# Mutating a nanobody against a HigB family toxin

The target is a type II toxin-antitoxin system HigB family toxin from a Phycisphaerae bacterium.

Target sequence: MNVISRKKLKAFYDATSERRRHAKAFEDWFKLCRKARWQTFQDVKALFGQTDTARDTATRRTATIFDIGGNKYRIVTLIDYLRQTVFITHVMDHAEYDRQKWKKEI

Starting nanobody, numbered sequentially along its chain: EVQLQESGGGLVQAGGSLRLSCAASGSDLSDLFFGWYRQAPGKQREVVAVINSLGTADYVDSVKGRFTISRDNAKNTVYLQMNSLKPEDTAVYYCNVLRFDVDTPDEWGKGTLVTVSS

A model of the two together, with the target as the first chain:
């Protein structure tokens, strides 16, 4: 998959020393996505078993949400399976994700 | 069905600039996401830049700070401003609609050729 952009991941995990401990997990996620050729959400979930979806009725878009660091962090994406592109919209800790402000920004 | 036509490619010296246009027709485009892609000879097509329905853009690292994607919903047109061009930017450039949850035929326009000479 084309993944855009790694810079959002790096900006997030470089922001604190605690997040930096999880740098390998974020980079491994990026590498796996880059190698993958997902056709459906089932393909995503087969590789990342904790992955979930959220549909925003206002935008009519389905976000695909990845769990990083044992439920500590979330990567929110929009996936174009046809164009083989993963668009990273947000990278957040669990508390910020639960506040759902990101739903209005996708 | 959305139909897309790329234009604005050409030959340019290294360090120069070009502006690509993607004219879209067929429906209201205000809710759609767009991407610019490129394909160099013997390489796979790659994403360059994306823009969401709100005008928020993101870029691959190799073009960040040099390229700017924008949209004009009134004209149904998406642009790619390319500055500080390098020979490695030489490719056929394509635009397309990003589709996140719809299974539709994979269609690409003819693209527009950008050649950057040293």
């Amino acid at each position: 998959m084309n993944v855009i952009s790694r810079k959002k991941l790096k900006a997030f995990y470089d922001a604190t020393s605690e997040r930096r401990r999880h740098a390998k997990a974020f980079e491994d996620w990026f590498k796996l996505c880059r190698k993958a050729r997902w056709q459906t959400f089932q393909d995503v979930k087969a590789l990342f078993g904790q992955t979930d979806t959220a549909r925003d009725t206002a935008t009519r878009r389905t976000a695909t949400i990845f769990d990083i660091g044992g439920n500590k962090y979330r990567i929110v994406t929009l996936i174009d399976y046809l164009r083989q592109t993963v668009f990273i919209t947000h990278v957040m800790d669990h508390a910020e994700y639960d506040r759902q402000k990101w739903k209005k920004e996708i | 069905e959305v139909q897309l036509q790329e234009s604005g490619g050409g030959l340019v010296q290294a360090g120069g600039s070009l502006r690509l246009s993607c004219a879209a027709s067929g429906s209201d485009l205000s809710d759609l996401f767009f991407g610019w892609y490129r394909q160099a000879p013997g390489k796979q097509r790659e994403v360059v830049a994306v823009i969401n329905s709100l005008g928020t853009a993101d870029y691959v690292d190799s073009v960040k700070g040099r390229f700017t994607i924008s949209r004009d919903n009134a004209k149904n047109t998406v642009y790619l401003q390319m500055n500080s061009l390098k020979p490695e930017d030489t490719a056929v450039y394509y635009c397309n609609v990003l589709r996140f949850d719809v299974d539709t035929p994979d269609e690409w326009g003819k693209g527009t050729l950008v050649t950057v000479s040293s």

All structures and binding outcomes here are computed predictions, not laboratory measurements.

## L98Y + R99K + P105L

Would swapping the starting baseline for L98Y + R99K + P105L improve predicted binding? No, it is a large setback.

In the binder's CDR3 loop, Arg99 makes a backbone hydrogen bond to target Asp80, while Leu98 and Pro105 only graze the target. The variant cannot be placed reliably. Added bulk or a looser loop could be responsible, but no mutation is isolated.

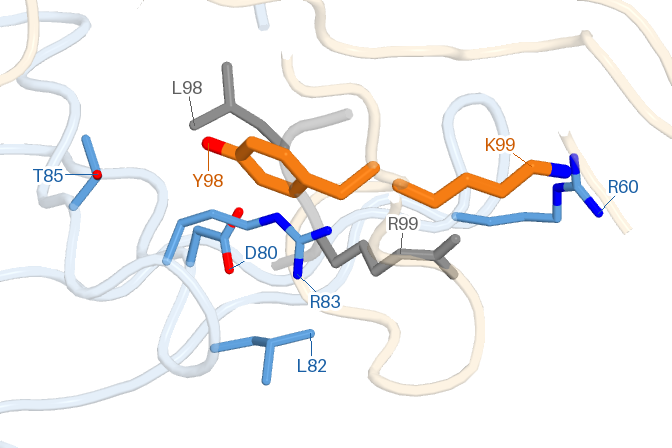
R99K and L98Y, laid onto the earlier pose near target Asp80 and Arg83, with old side chains gray, new ones orange and target residues blue. Only one of the repeated predictions is pictured each time, with dashes for its possible hydrogen bonds; the text follows the consensus of the predictions, so the two can differ.

## Y59I

Could Y59I give the binder a tighter predicted hold? No, a looser one.

Tyrosine and isoleucine at this CDR2 position both just brush target Ile4 and Ser5, so the contacts do not explain the loss.

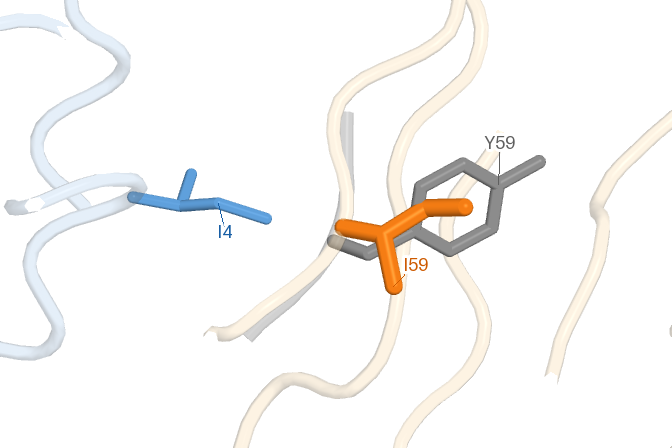
Y59I beside target Ile4.

## D58N + R99H + F100Y

Say whether D58N + R99H + F100Y raises predicted binding. It doesn't; it lowers it sharply.

Binder Asp58 in CDR2 touches target Ile4, hydrogen-bonds to Ser5 and forms a salt bridge with Lys8. Binder Phe100 rests against target Leu78, Ile79 and Asp80. Asparagine removes the bridging charge and tyrosine brings a hydroxyl to a largely greasy patch; either might help explain why no dependable complex emerges.

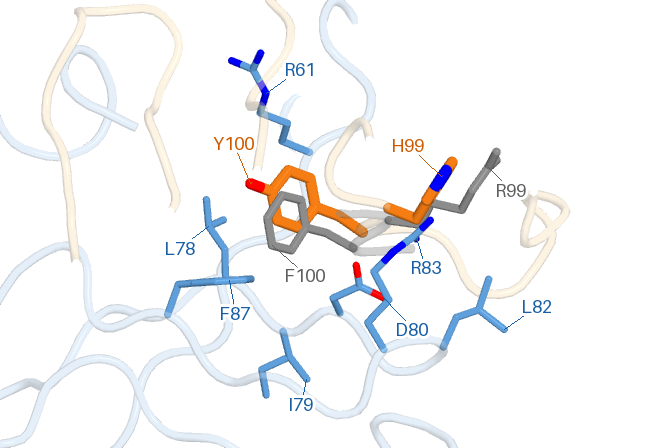
F100Y and R99H near target Leu78, Ile79, Asp80 and Arg83.

## D101W

Does D101W improve predicted binding? No, it is roughly neutral.

The CDR3 aspartate skims target Arg60 and Thr62, and tryptophan merely skims Thr59 and Arg60. The large ring apparently finds nothing to fill. Binder Tyr37 also loses its packing against target Arg83.

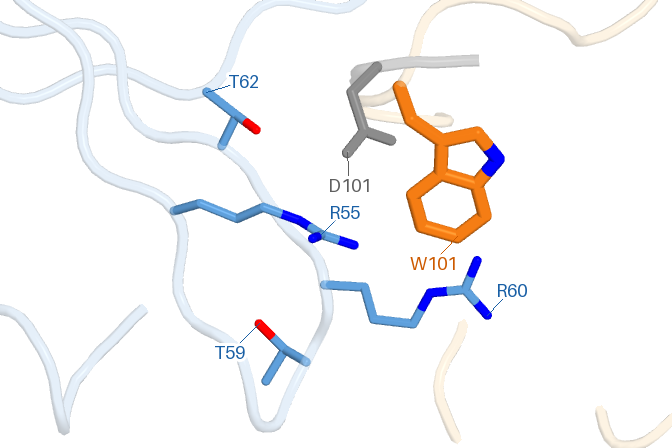
D101W near target Thr59, Arg60 and Thr62.

## F33N + V97P + E107D

Would F33N + V97P + E107D make a better predicted binder than the baseline? No, it is a setback.

Binder Phe33 in CDR1 lies against target Arg61, Leu78 and Phe87. In CDR3, Val97 makes a backbone hydrogen bond to target Arg83, which Glu107 hardly reaches. The variant's position is uncertain, plausibly because asparagine gives up the ring or because proline constrains the backbone and lacks an amide hydrogen.

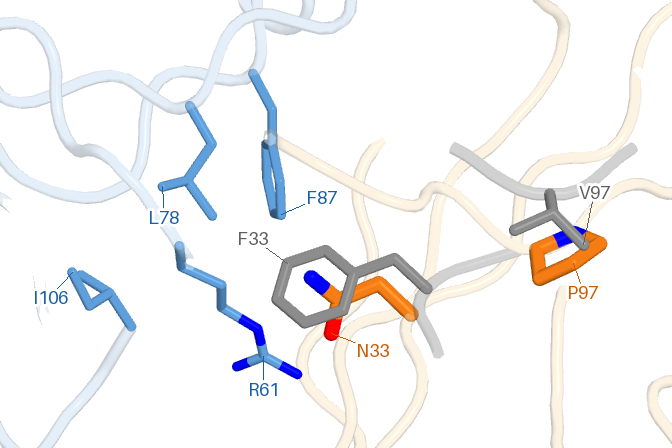
F33N and V97P, with target Arg61, Leu78 and Phe87.

## D106E

Could D106E tighten the modelled hold on the target? No, the hold stays similar.

Binder Asp106 in CDR3 contacts target Leu82 and forms a salt bridge with Arg83. The longer glutamate loses both, while binder Val102 gains contact with target Tyr81. Either that compensates or the bridge contributes little.

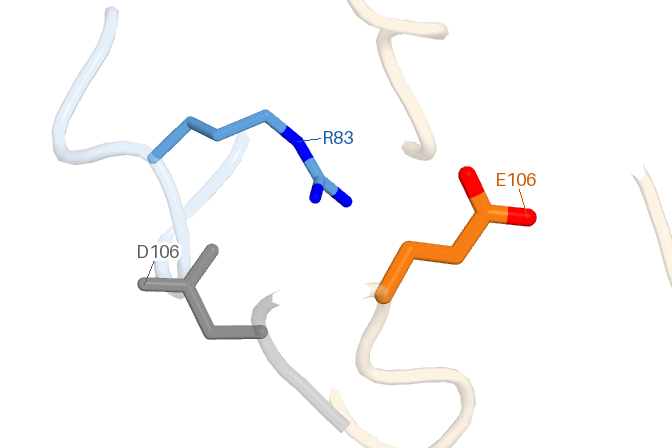
D106E near target Arg83, with the old binder laid onto the new pose.

## N52T

Say whether N52T raises predicted binding. It does, by a large margin, and the variant becomes the baseline.

Binder Asn52 in CDR2 only grazes target Glu105, whereas threonine settles against target Phe87. Its branched, methyl-bearing side chain probably suits that aromatic surface better than a polar amide. At target Arg83, a backbone hydrogen bond from binder Pro105 replaces the bond from Asn96.

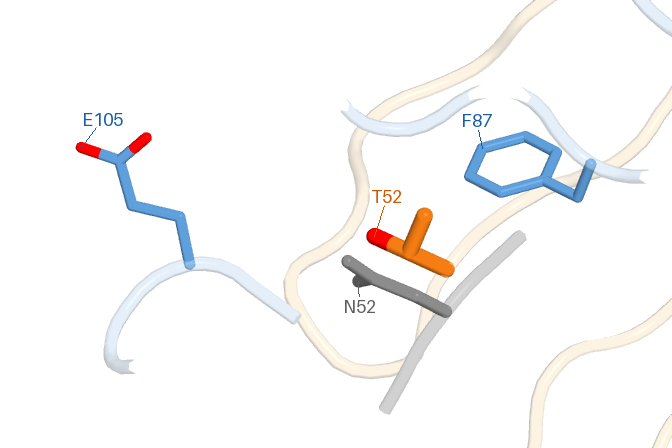
N52T with target Phe87 and Glu105.

## F33Y + G55D

Does F33Y + G55D improve predicted binding? Yes, and both mutations join the baseline.

Binder Tyr33 keeps phenylalanine's contacts with target Arg61, Leu78 and Phe87. Position 55 in CDR2 has no lasting target contact before or after. The contacts leave the gain unexplained, and neither mutation can claim it alone.

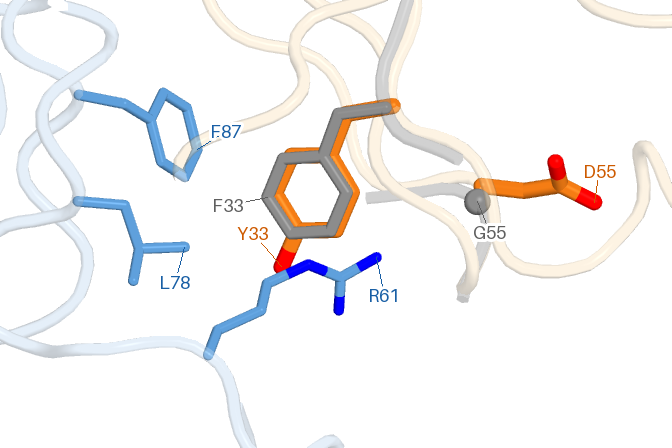
F33Y and G55D, with target Arg61, Leu78 and Phe87.

## L98R + V102Y + D106L

Would replacing the baseline with L98R + V102Y + D106L improve the predicted interaction? No, it is a major setback.

Binder Leu98 now nestles against target Asp80 and Thr85, Val102 brushes Leu82, and Asp106 pairs with Arg83. The variant finds no trustworthy binding arrangement. Adding a positive charge and removing a negative one near target Arg83 may be unfavorable.

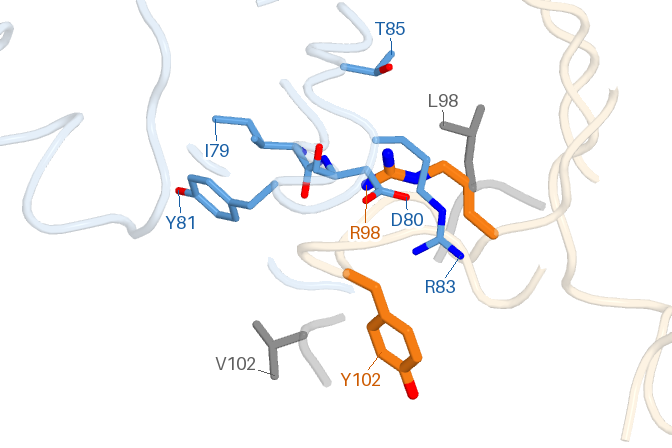
L98R and V102Y, laid onto the earlier pose near target Asp80, Tyr81, Arg83 and Thr85.

## S53H + L54R + R99G

Could S53H + L54R + R99G give a tighter predicted hold? Yes, a tighter one, and all three are carried forward.

In CDR2, position 53 stays peripheral, but Arg54 reaches the target where leucine did not, hydrogen-bonding to the Lys104 backbone and lying against Glu105. Binder Gly99 keeps the backbone bond to target Asp80 while removing a positive charge near Arg83.

Binder Val97 and Asp101 gain hydrogen bonds to target Arg83 and Thr62, respectively, although Asp106 loses its salt bridge. New contacts and reduced repulsion may both help; the credit cannot be divided.

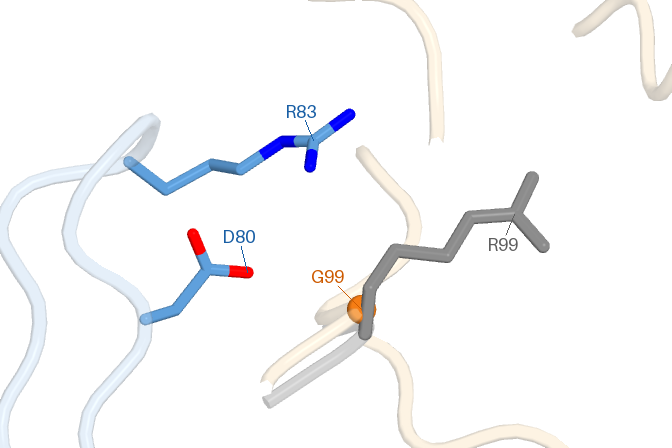
R99G near target Asp80 and Arg83.

## N96L + F100E

Say whether N96L + F100E raises predicted binding. It doesn't; it lowers it greatly.

At the base of CDR3, Leu96 presses closer to target Arg83 than asparagine does. Glu100, however, abandons phenylalanine's contacts with target Leu78, Ile79, Asp80 and Phe87 for Tyr81. A carboxylate probably suits that hydrophobic, partly acidic patch poorly. Binder Val97 and Leu98 also lose contacts, and binder Asp61 loses its salt bridge to target Arg6.

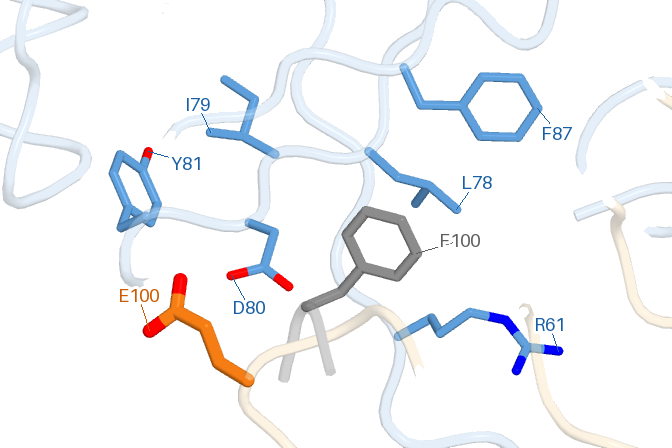
F100E among target Leu78, Ile79, Asp80, Tyr81 and Phe87.

## L32M

Does L32M improve predicted binding? No, it makes little difference.

Both hydrophobic side chains at this CDR1 position make only glancing contact with target Arg61, so little seems to be at stake.

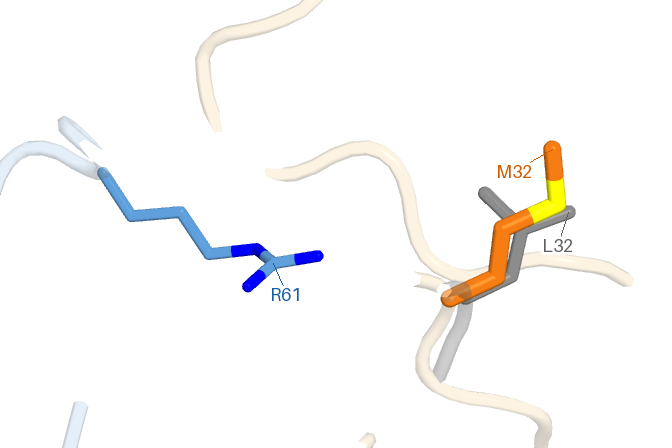
L32M beside target Arg61.

## L32I + N96Y

Would trading the baseline for L32I + N96Y improve predicted binding? No, it is a severe setback.

Binder Ile32 stays marginal, like leucine. Tyr96 gains packing and a hydrogen bond with target Arg83, but binder Val97 loses its backbone bond to that arginine, and Leu98 leaves target Asp80. The same losses accompany N96L, suggesting that bulk at 96 displaces CDR3, though neither mutation is tested alone.

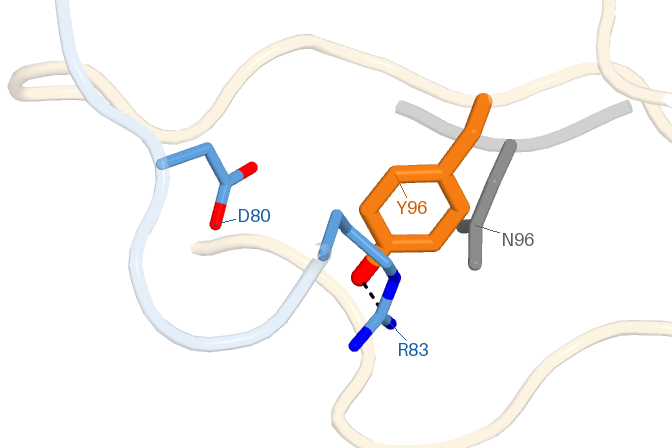
N96Y near target Asp80 and Arg83.

## Y33W + D58S + D101F

Could Y33W + D58S + D101F strengthen the predicted hold? No, the hold is much looser.

Binder Trp33 keeps tyrosine's partners. Ser58 touches target Ile4 and Phe87 but forfeits the bonds to Ser5 and Lys8. Phe101 still meets target Arg61 but cannot replace aspartate's hydrogen bonds to Thr62. Binder Thr52 also leaves target Phe87. The lost polar anchors are a plausible cause, though the larger ring at 33 could contribute.

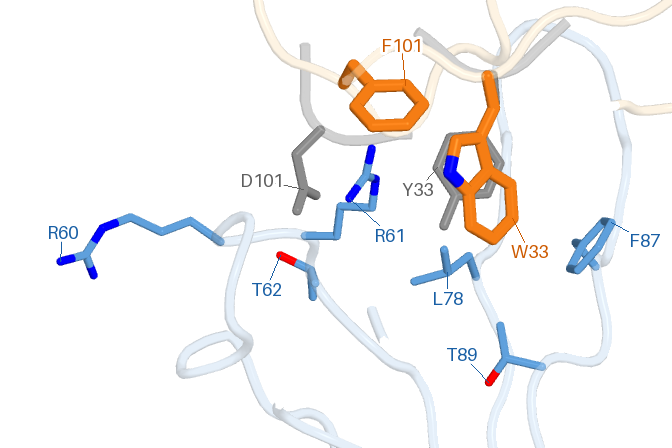
Y33W and D101F near target Arg61, Thr62, Leu78 and Phe87.

## Y33Q + N96W + D106I

Say whether Y33Q + N96W + D106I raises predicted binding. It doesn't; it lowers it steeply.

The binder gives up the ring facing target Leu78 and Phe87, gains bulk beside Arg83 and changes its contact with Leu82 from acidic to hydrophobic. No credible complex results, which fits earlier losses involving positions 33 and 96 without singling out either.

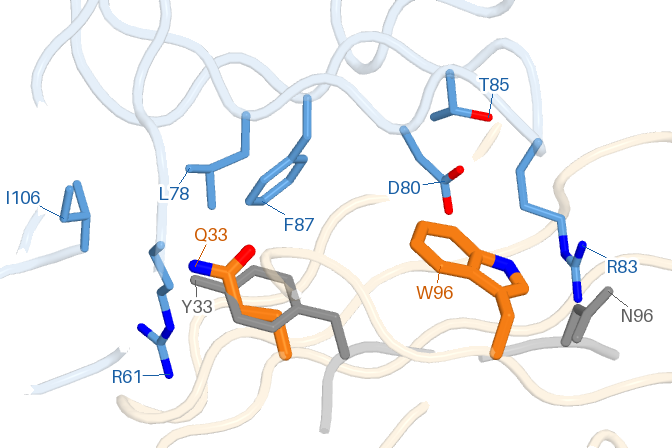
Y33Q and N96W, with target Arg61, Leu78, Arg83 and Phe87.

## L32I + Y33A + G99S

Does L32I + Y33A + G99S improve predicted binding? No, it makes it worse.

Binder Ile32 remains peripheral, and Ser99 preserves the backbone bond to target Asp80. Ala33 is too short to keep any of tyrosine's contacts, the likeliest explanation. Binder His53 newly engages target Arg61, but the salt bridge between binder Asp61 and target Arg6 disappears.

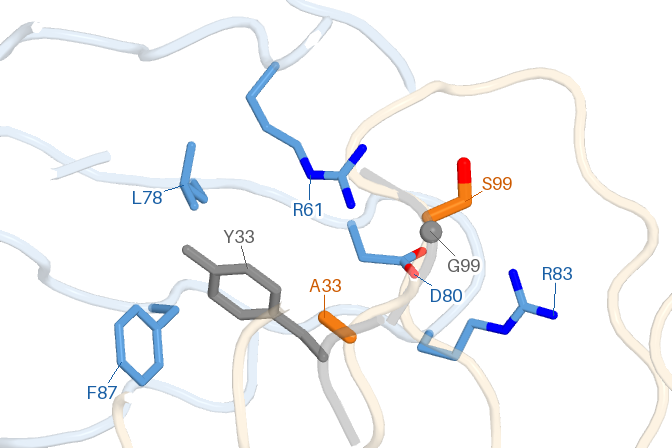
G99S and Y33A near target Arg61, Leu78, Asp80 and Phe87.

## P105Q

Would swapping the baseline for P105Q improve predicted binding? No, it is a lateral change.

Binder Pro105 makes a backbone hydrogen bond to target Arg83, while glutamine only brushes Leu82 and Arg83. That bond appears dispensable.

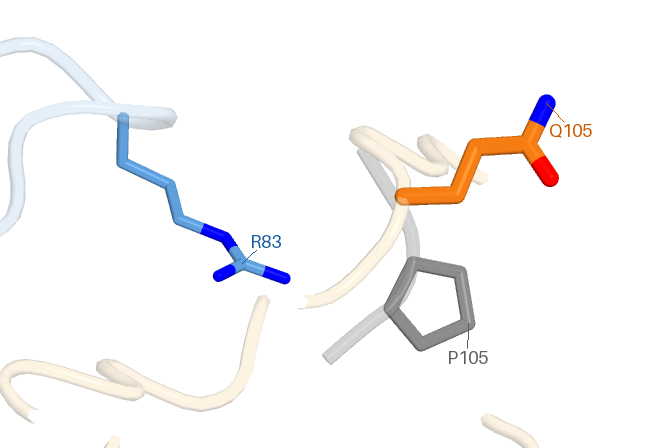
P105Q beside target Arg83.

## What this target wants from a binder

The best design carries F33Y + N52T + S53H + L54R + G55D + R99G. It is predicted to bind far better than the start, with a confidently modelled interface.

Final sequence: EVQLQESGGGLVQAGGSLRLSCAASGSDLSDLYFGWYRQAPGKQREVVAVITHRDTADYVDSVKGRFTISRDNAKNTVYLQMNSLKPEDTAVYYCNVLGFDVDTPDEWGKGTLVTVSS

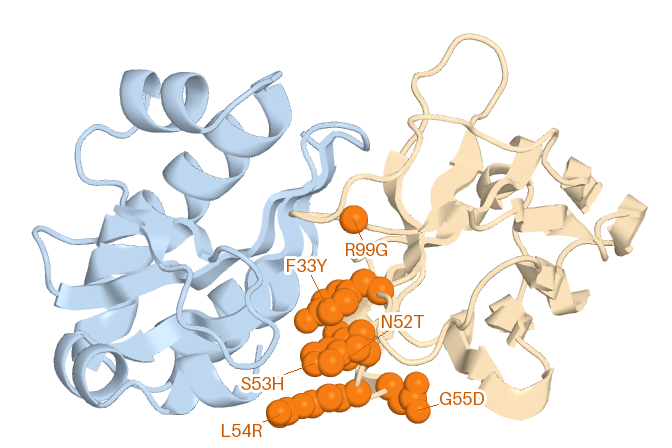
The final complex, with the target pale blue, the binder pale orange and side chains that differ from the start as orange spheres.

The predictions favor covering target Ile4, Leu78 and Phe87 with nonpolar surface: tyrosine or phenylalanine at binder position 33, phenylalanine at 100, valines at 47 and 50, and threonine at 52. That threonine is the only gain traced to a single mutation.

Around this core, they favor binder Asp58 paired with target Lys8, Asp61 with Arg6, Asp101 hydrogen-bonded to Thr62, and Arg54 reaching Lys104 and Glu105. CDR3 does best with leucine at 98 and backbone bonds from 97 and 99 to target Arg83 and Asp80, with glycine sufficient at 99. Binder positions 32, 105 and 106 each tolerate a substitution.

The predictions argue against bulk at binder position 96, small or non-aromatic side chains at 33, a charge at 100, loss of the charge at 58, and isoleucine at 59. Except for the last, these cautions are inferred from variants with several mutations.